# An antibody Fv against a DUF4189 domain

A helix face rich in alanine gives a binder little to grip. At this site, small nonpolar side chains lie among long polar and charged ones, so a binder must cover shallow greasy patches without leaving polar groups stranded from water. The target is a DUF4189 domain-containing protein from Pseudomonadota, and the binder is an antibody Fv.

Target sequence: MTPNYNNTPPPMPQQPAGEWITRWGAIGGNAPKGILGVSTGMPTEQAAIQAALADCRSKGGGSGCKLDISYYNQCAVLVTGNKLYNTSSAATVEQAAAKSLAVCQKADVNCRVHYSACSLPEFVRP

Starting binder: VH: QVQLQQSGAELVRPGASVTLSCKASGYTFTNYFMHWVKQTPVHGLEWIGTILAKYDYTAYNQKFKGKAILTAGKSSSTAYMELRSLTSEDSAVYYCTGGPISTGYWGQGTLVTVSA VL: DVVMTQTPLSLPVSLGDQASISCRSSQSSLFIQGISLFHWYLQKPGQSPNLLIYKVSNRFSGVPDRFSGSGSGTDFTLKISRVEAEDLGVYFCSQDNVDTDTFGGGTKLEIK

Modelled complex:
């Protein structure tokens, strides 16, 4: 019995063309308690919002959990300072961060990106 | 102590370009926006635009898009502004301003004179 | 598109006088959690502008308490309770907006 030195798989049938699918995310939380709830890669806005709020509740946010932002095919950030926070979305984390840092640095001190994520379009094959 | 040290005066011909610099010290340059401001007797102070070096982010006053180009050297803590296609309308004093408190610190200004 | 109007354009005073400078904007500044992003600067002769008051009423480091800022919406005021020689120069207001920051045209504080 001789080993098979051809490790390449057999040729697969050429797959049909796929498509780009919209992906949603959301950021929410209970700001007085400092609890963050998030979601990414969701098929709909409603699913993203519900997942972010459920995430917040699972961490102890209770009935105080509320939506801050929902976004699709983009990136989002949460920037925090000493007293204020701000969320933004944009095509890249860098763009979203700069938008929220501009707001935070005009009004507060010790501004930093606390959370960032992307929900970019997903290529799906049948 | 925060300091913003600007490059020296420029005497340039119409149609040329010039690059002004602003070296920051006394704070973490890349974490804070640096703004550029034009001053003339006719128009007073005009905001040109801003740069956040950490993210290579720029934003411009629409009036100055195409005229001004903002860049930064992160390791040198230096902001740059290129002024293109100079005309007599570009003769002005140009300031950089920024720091941990927005517009809390200003450079000494750079006089640009456009003369045939 | 944002127009900021300072009044008066020139303010002659005697040392020790109270002084008041007004700034009106055609459009409200950015307003973040109860804070208007509206600022005041002093430019002394031969110098760059210096931040005096930020976010309506906060004195910048080293600014004497004879300076005070107030206002809301589109109307803002800078007051100097007792003018001193070192206060002479041109005062500018400014506000932050979404797409640009805007400065007023200036008020020259000068001795009668």
């Amino acid at each position: 019995m001789t080993p098979n030195y051809n490790n390449t798989p057999p040729p697969m049938p050429q797959q049909p063309a796929g498509e780009w699918i919209t992906r949603w995310g959301a950021i929410g939380g209970n700001a007085p308690k400092g609890i963050l709830g998030v979601s990414t890669g969701m098929p709909t806005e409603q699913a993203a919002i519900q997942a972010a709020l459920a995430d917040c509740r699972s961490k102890g946010g209770g009935s105080g959990c509320k939506l801050d932002i929902s976004y699709y095919n983009q990136c989002a950030v949460l920037v925090t300072g000493n007293k204020l926070y701000n969320t933004s979305s944009a095509a890249t984390v860098e763009q979203a961060a700069a938008k929220s840092l501009a707001v935070c640095q005009k009004a507060d001190v010790n501004c930093r990106v606390h959370y960032s994520a992307c929900s970019l379009p997903e290529f799906v094959r049948p | 102590q925060v300091q913003l040290q600007q490059s020296g005066a420029e005497l340039v011909r119409p149609g040329a370009s010039v690059t002004l610099s602003c070296k920051a010290s006394g704070y973490t340059f890349t974490n804070y926006f640096m703004h550029w401001v034009k001053q003339t007797p006719v128009h007073g102070l005009e905001w040109i635009g801003t740069i956040l070096a950490k993210y290579d982010y720029t934003a411009y006053n629409q009036k100055f898009k195409g005229k001004a180009i903002l860049t930064a050297g992160k390791s040198s803590s230096t902001a740059y502004m290129e002024l293109r296609s100079l005309t007599s309308e570009d003769s002005a004093v140009y300031y950089c301003t920024g720091g941990p408190i927005s517009t809390g610190y200003w450079g000494q200004g750079t006089l640009v004179t456009v003369s045939a | 598109d944002v127009v900021m109007t300072q009044t008066p354009l020139s303010l002659p005073v005697s040392l020790g006088d109270q002084a008041s400078i007004s700034c009106r904007s055609s459009q409200s500044s950015l307003f973040i959690q109860g804070i208007s992003l509206f600022h005041w600067y002093l430019q002394k002769p031969g110098q760059s502008p210096n931040l005096l008051i930020y976010k309506v009423s906060n004195r910048f480091s080293g600014v004497p308490d004879r300076f005070s800022g107030s206002g809301s919406g589109t109307d803002f005021t800078l007051k100097i309770s007792r003018v001193e020689a070192e206060d002479l120069g041109v005062y500018f207001c400014s506000q932050d907006n979404v797409d640009t920051d805007t400065f007023g045209g200036g008020t020259k504080l000068e001795i009668k």

Numbering runs sequentially along each chain and follows no antibody scheme. All structures and binding effects here come from computation rather than measurement.

At the start, the heavy chain lies along the target's helix from Glu94 to Gln105, while the light chain meets Val103, Lys106, Ala107 and nearby Leu84. Each variant is made from, and compared with, the best design so far, called the template.

## Around the target's Gln105 and Lys106

If the binder takes on heavy-chain Asn31Asp + light-chain Asp96Thr, its engagement with the target will likely be enhanced. Heavy-chain residue 31 keeps its backbone hydrogen bond to the target's Gln105. Light-chain Thr96 still lies against the target's Lys106 but gives up the aspartate's salt bridge. Elsewhere, light-chain Gln33 reaches the target's Tyr85, and heavy-chain Tyr55 loses the target's Leu101. That salt bridge appears dispensable, though neither mutation can be credited alone. Both enter the template.

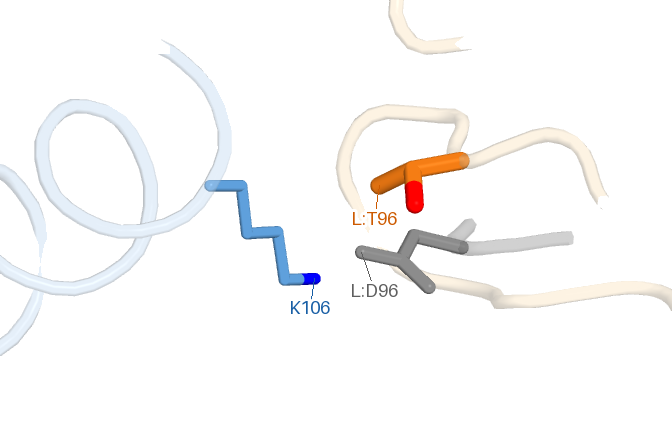
Light-chain Asp96Thr beside Lys106, with the old side chain in gray, the new one in orange and target residues in blue. Only one of the repeated predictions is pictured each time, with dashes for its possible hydrogen bonds; the discussion ignores those that don't recur across predictions.

Relative to the template, heavy-chain Pro100Arg + light-chain Asp101Asn is predicted to strongly disfavor complex formation. Pro100 has no steady target contact, whereas Asp101 forms a salt bridge with the target's Lys106. The variant cannot be placed reliably on the target. Lost charge pairing could be responsible, as could freeing a loop that proline restrains. The template stands.

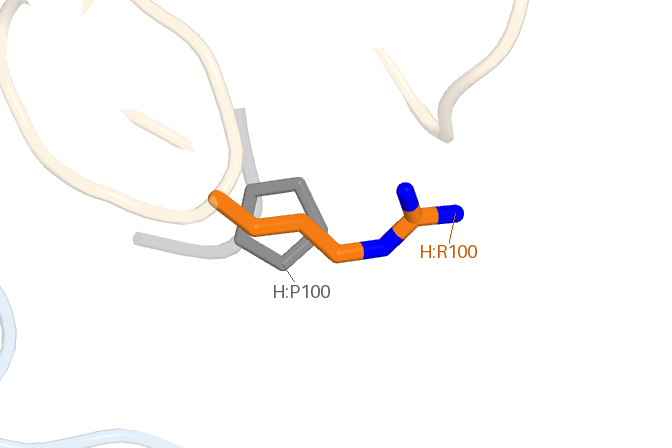
Heavy-chain Pro100Arg, with no target residue near enough to be drawn.

## The heavy chain along the helix

Here is what heavy-chain His35Leu + Tyr57His does: it lowers predicted affinity. In the template, His35 grazes the target's Lys106 and Tyr57 rests on the target's Ala98. No dependable binding geometry emerges for the variant. A smaller, more polar ring may cover alanine less well, but the change at 35 could matter as much. Neither is kept.

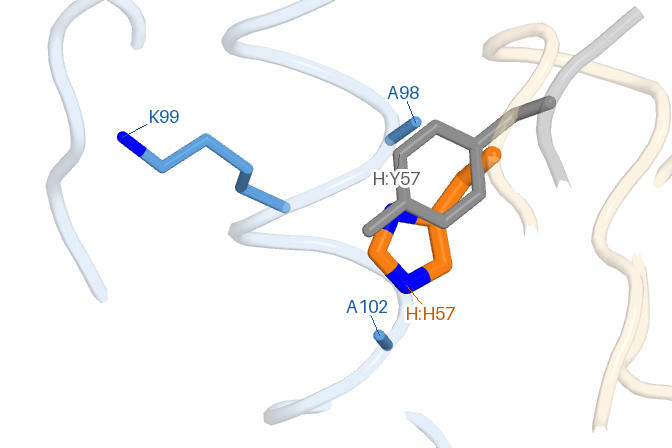
Heavy-chain Tyr57His, laid onto the earlier design's pose, with the target's Ala98, Lys99 and Ala102.

With heavy-chain Phe33Asp, engagement will likely be severely impaired. Phe33 covers the target's Leu101 and Ala102, and its backbone hydrogen-bonds to the target's Gln105. With aspartate, the model finds no convincing arrangement. Pressing a carboxylate against nonpolar side chains strips away its water with little in return, a plausible reason for the drop. The mutation is discarded.

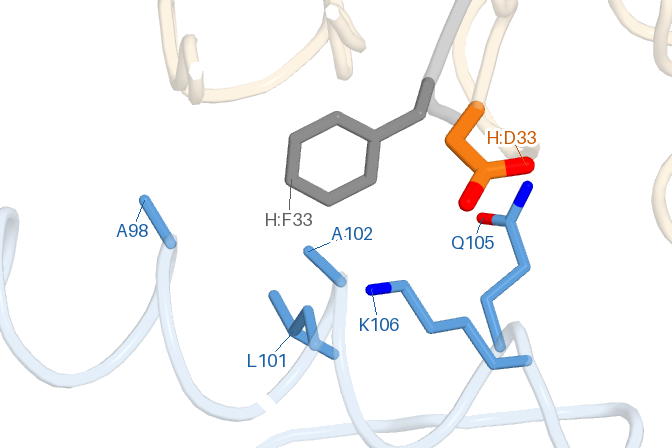
Heavy-chain Phe33Asp near the target's Ala98, Leu101, Ala102, Gln105 and Lys106.

Compared with the template, heavy-chain Phe33Ser seems, in the model, to leave complex formation about unaffected. Serine loses the ring's packing but keeps the backbone bond to the target's Gln105 and adds a hydrogen bond to that residue. Heavy-chain Tyr55 now reaches the target's Ala98 and Leu101, and heavy-chain Tyr57 reaches its Ala102. These gains appear to offset the missing ring, suggesting that aspartate's trouble is charge more than size. With no clear advantage, the template keeps Phe33.

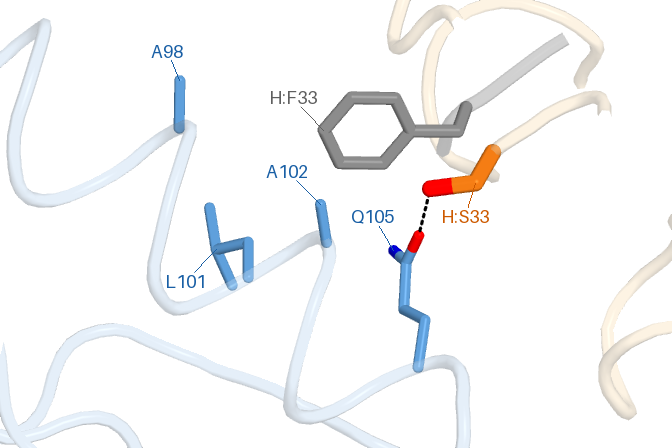
Heavy-chain Phe33Ser with the target's Ala98, Leu101, Ala102 and Gln105.

Heavy-chain Leu52Asp sharply lowers predicted affinity. Leucine sits against the target's Ala98, and its replacement leaves the binding mode uncertain. Alanine's methyl group offers a carboxylate no partner, so this position probably needs to stay nonpolar. Leu52 remains.

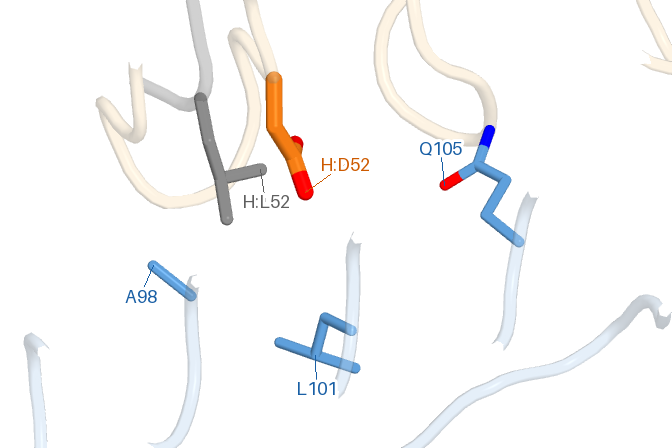
Heavy-chain Leu52Asp near the target's Ala98, Leu101 and Gln105.

If the binder adopts heavy-chain Phe33Trp + Tyr55Glu, its engagement will likely be much weaker. The template's Phe33 lies over the target's Leu101 and Ala102, and its Tyr55 over the target's Glu94 and Ala97. The variant has no trustworthy modelled complex. Tryptophan may crowd the helix, and glutamate may be repelled by Glu94, but the effects cannot be separated. Both are dropped.

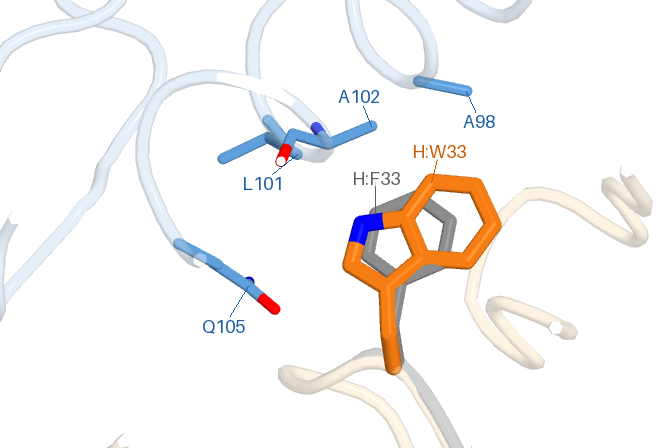
Heavy-chain Phe33Trp, superimposed on the earlier design's pose, with the target's Ala98, Leu101, Ala102 and Gln105.

## The helix end and neighboring strand

Against the template, heavy-chain Ser102Asn + light-chain Asp101Arg is computed to heavily disfavor the complex. Both original residues meet the target's Lys106, serine by packing and aspartate through a salt bridge. The variant's position on the target is unresolved. Arginine would replace attraction to the lysine with repulsion, a reasonable suspect, although asparagine may contribute. The template is unchanged.

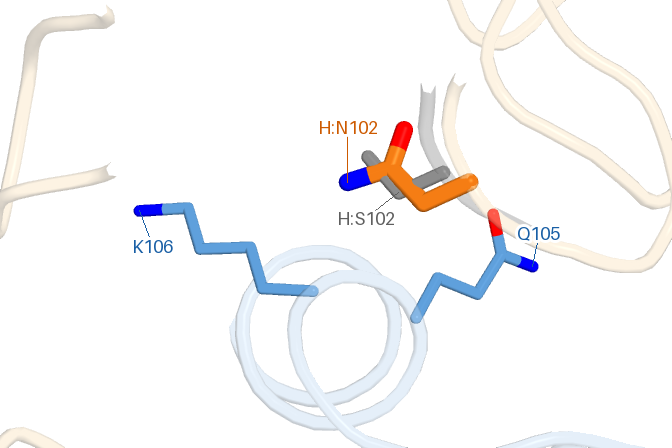
Heavy-chain Ser102Asn beside the target's Gln105 and Lys106.

The effect of light-chain Gln33Asn + Phe38Leu is to reduce predicted affinity. Gln33 lies against the target's Leu84 and Tyr85, while Phe38 makes no consistent target contact. The new contacts cannot be read with confidence. Asparagine, shorter by a methylene, may fall short of the strand, or leucine may support the binder's loops less well. Neither is carried forward.

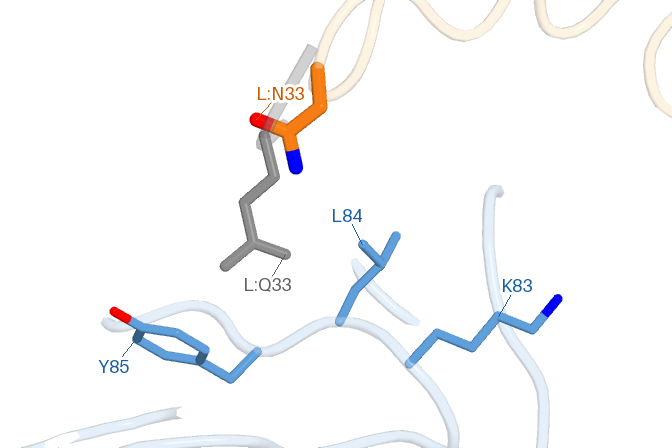
Light-chain Gln33Asn near the target's Lys83, Leu84 and Tyr85.

## The helix face and surrounding binder loops

Given heavy-chain Tyr57Leu + light-chain Phe31Leu, the binder will likely engage the target far less well. Tyr57 contacts the target's Ala98, and Phe31 has no stable contact in this template. The variant settles into no reliable pose. Branched leucine may be a poor substitute for a flat ring at either position, so the template retains both aromatics.

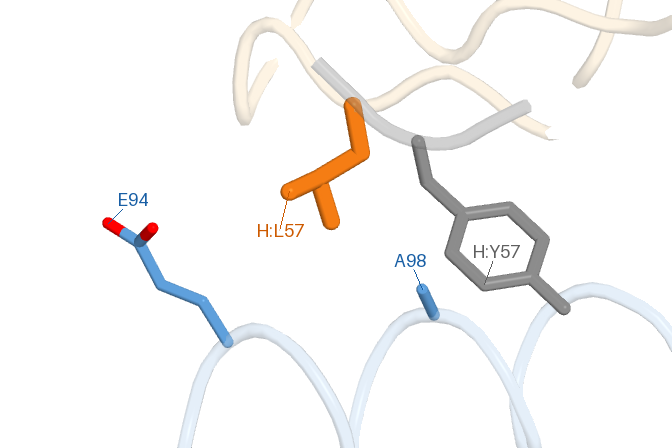
Heavy-chain Tyr57Leu with the target's Glu94 and Ala98.

Relative to the template, heavy-chain His35Asp + Ile101Val is expected to disfavor complex formation by a wide margin. His35 only brushes the target's Lys106, and Ile101 its Val109. Such faint contacts do not explain the loss, and the variant yields no credible structure to inspect. Position 35 usually faces the junction of the antibody's chains, where a new charge could be disruptive. The pair is set aside.

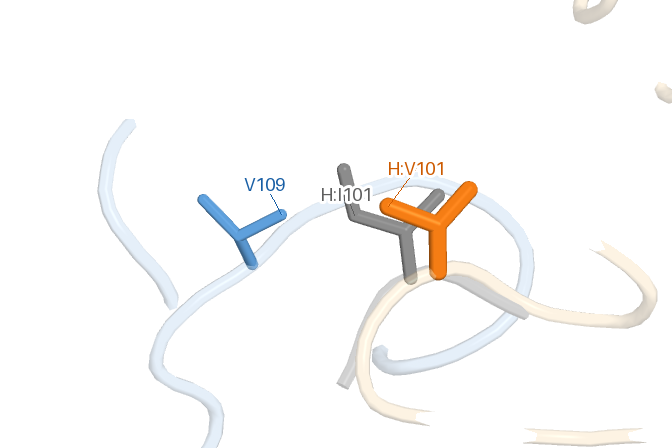
Heavy-chain Ile101Val next to the target's Val109.

Here is the effect of heavy-chain Phe33Tyr + light-chain Val98Asn: predicted affinity falls steeply. Phe33 meets the target's Leu101, Ala102 and Gln105, while Val98 has no persistent contact. The variant's placement is again uncertain. Like the tryptophan result, this fits limited room at heavy-chain position 33, but each of those variants carries another mutation. The template stays.

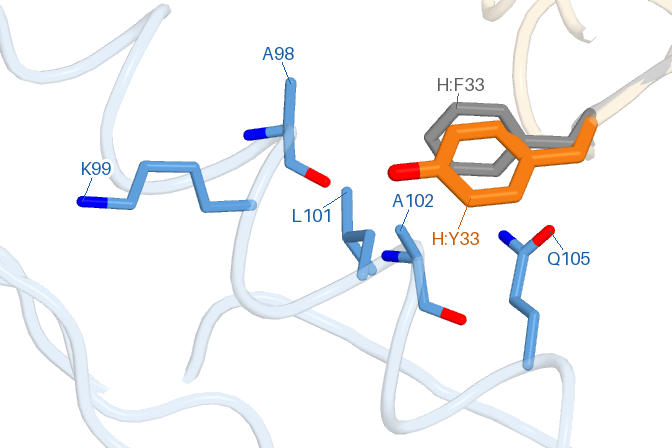
Heavy-chain Phe33Tyr, overlaid on the earlier design's pose, with the target's Ala98, Lys99, Leu101, Ala102 and Gln105.

If the binder takes on heavy-chain Tyr32Phe, its engagement will likely be preserved. Tyrosine packs against the target's Gln105, whereas phenylalanine only skims it. The hydroxyl and the closer contact seem to contribute little, and the template keeps Tyr32.

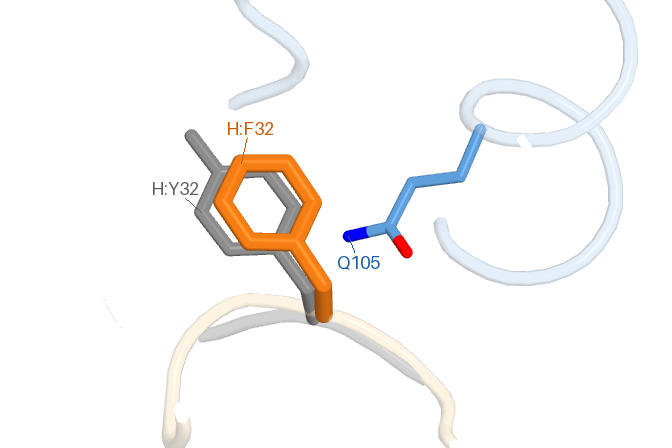
Heavy-chain Tyr32Phe beside the target's Gln105.

Compared with the template, heavy-chain Phe33Thr + Tyr57Phe is predicted to strongly favor complex formation. Thr33 gives up the target's Leu101 but retains packing on Ala102 and the backbone bond to Gln105, and adds a hydrogen bond to that glutamine. Phe57 extends from the target's Ala98 to its Lys99 and Ala102. Heavy-chain Tyr55 gains the target's Ala98 and Leu101, and light-chain Phe31 gains its Lys106, while the salt bridge from light-chain Asp101 disappears.

Threonine offers serine's hydroxyl plus a methyl group, so it may combine hydrogen bonding with packing while making room for neighboring rings. Phenylalanine, lacking a hydroxyl, may settle more easily on the helix. The credit belongs to the pair, which joins the template.

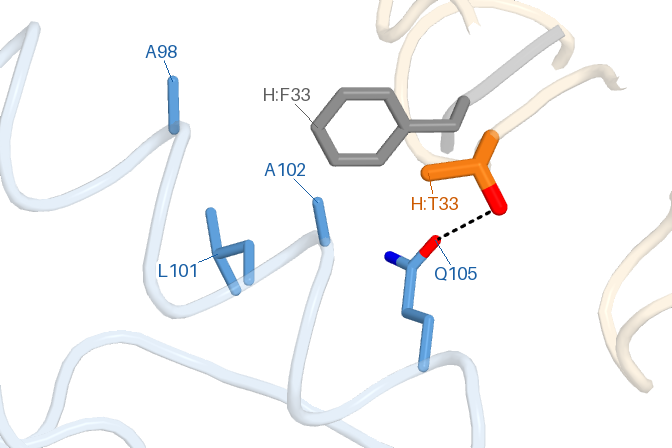
Heavy-chain Phe33Thr with the target's Ala98, Leu101, Ala102 and Gln105.

## The two ends of the helix contact

Heavy-chain Ser102Tyr raises predicted affinity. In this template serine hardly reaches the target's Gln105 and Lys106, while tyrosine packs against both. These long polar side chains have hydrocarbon stems, which a broad ring can plausibly cover better than serine or the asparagine tried earlier. The gain belongs to this mutation alone, and Tyr102 enters the template.

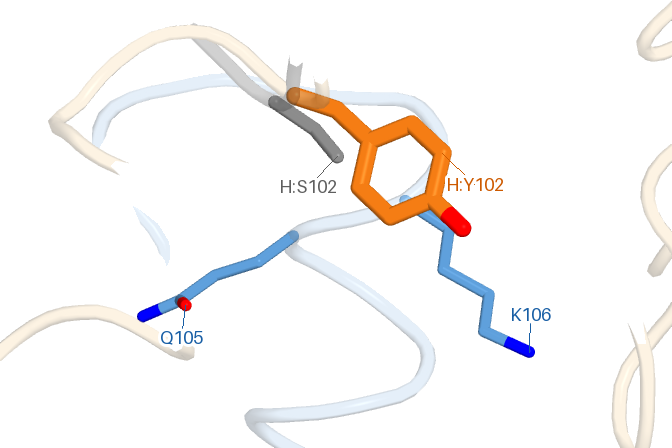
Heavy-chain Ser102Tyr beside the target's Gln105 and Lys106.

With heavy-chain Tyr55Gln + light-chain Asp99Asn, engagement will likely be greatly impaired. Tyr55 now spans the target's Glu94, Ala97, Ala98 and Leu101, whereas Asp99 has only a glancing contact with its Lys106. No well-defined complex is obtained. Losing the ring is the more obvious explanation, but removing a negative charge near lysine could also count. Both are rejected.

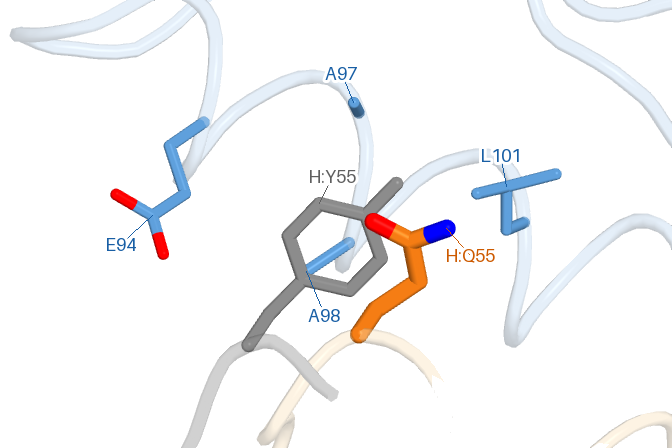
Heavy-chain Tyr55Gln with the target's Glu94, Ala97, Ala98 and Leu101.

Relative to the template, heavy-chain Tyr55His is computed to disfavor complex formation. Of the target residues that tyrosine covers, histidine keeps Ala98 and loses Glu94, Ala97 and Leu101. Its ring is probably too small and polar for this patch, a reading consistent with the glutamate and glutamine variants. Tyr55 stays.

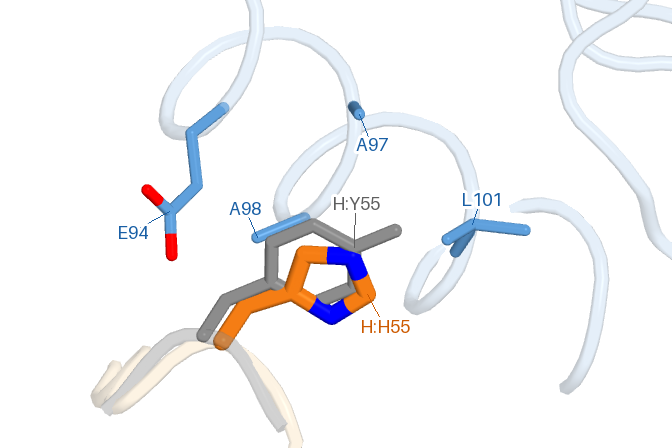
Heavy-chain Tyr55His with the target's Glu94, Ala97, Ala98 and Leu101.

## What the target wants from a binder

The best design carries heavy-chain Asn31Asp + Phe33Thr + Tyr57Phe + Ser102Tyr and light-chain Asp96Thr. It is predicted to bind far better than the starting design, with a confidently modelled interface.

Final binder: VH: QVQLQQSGAELVRPGASVTLSCKASGYTFTDYTMHWVKQTPVHGLEWIGTILAKYDFTAYNQKFKGKAILTAGKSSSTAYMELRSLTSEDSAVYYCTGGPIYTGYWGQGTLVTVSA VL: DVVMTQTPLSLPVSLGDQASISCRSSQSSLFIQGISLFHWYLQKPGQSPNLLIYKVSNRFSGVPDRFSGSGSGTDFTLKISRVEAEDLGVYFCSQTNVDTDTFGGGTKLEIK

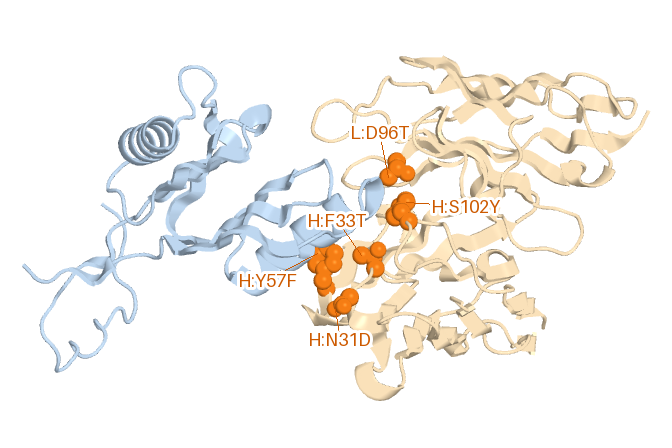
The whole final complex, with the target in pale blue, the binder in pale orange and side chains that differ from the start as orange spheres.

The predictions favor broad nonpolar coverage of the target's helix from Glu94 to Ala102, supplied by heavy-chain Leu52 and the rings of Tyr55 and Phe57. Alongside Phe57, they favor small, neutral threonine at heavy-chain position 33, hydrogen-bonding to the target's Gln105, as the backbone of heavy-chain Asp31 also does. Heavy-chain position 102 benefits from a ring against the target's Gln105 and Lys106.

In the final model, light-chain Phe31, Ile32, Ile35 and Leu37 together cover the target's Leu84, Asn86, Val103, Lys106 and Ala107. Light-chain Gln33 and Lys55 hydrogen-bond to the target backbone at Tyr85 and Ala107, respectively. The target's Lys106 is held without a salt bridge, through packing that includes light-chain Thr96 and backbone hydrogen bonds from light-chain Asn97 and Val98. None of these light-chain positions is tested alone.

The predictions argue most clearly against aspartate at heavy-chain 33 or 52 and against shrinking the ring at heavy-chain 55. Less certainly, since the evidence comes from paired mutations, they discourage rings larger than phenylalanine at heavy-chain 33 and the replacement of heavy-chain His35 or light-chain Asp101.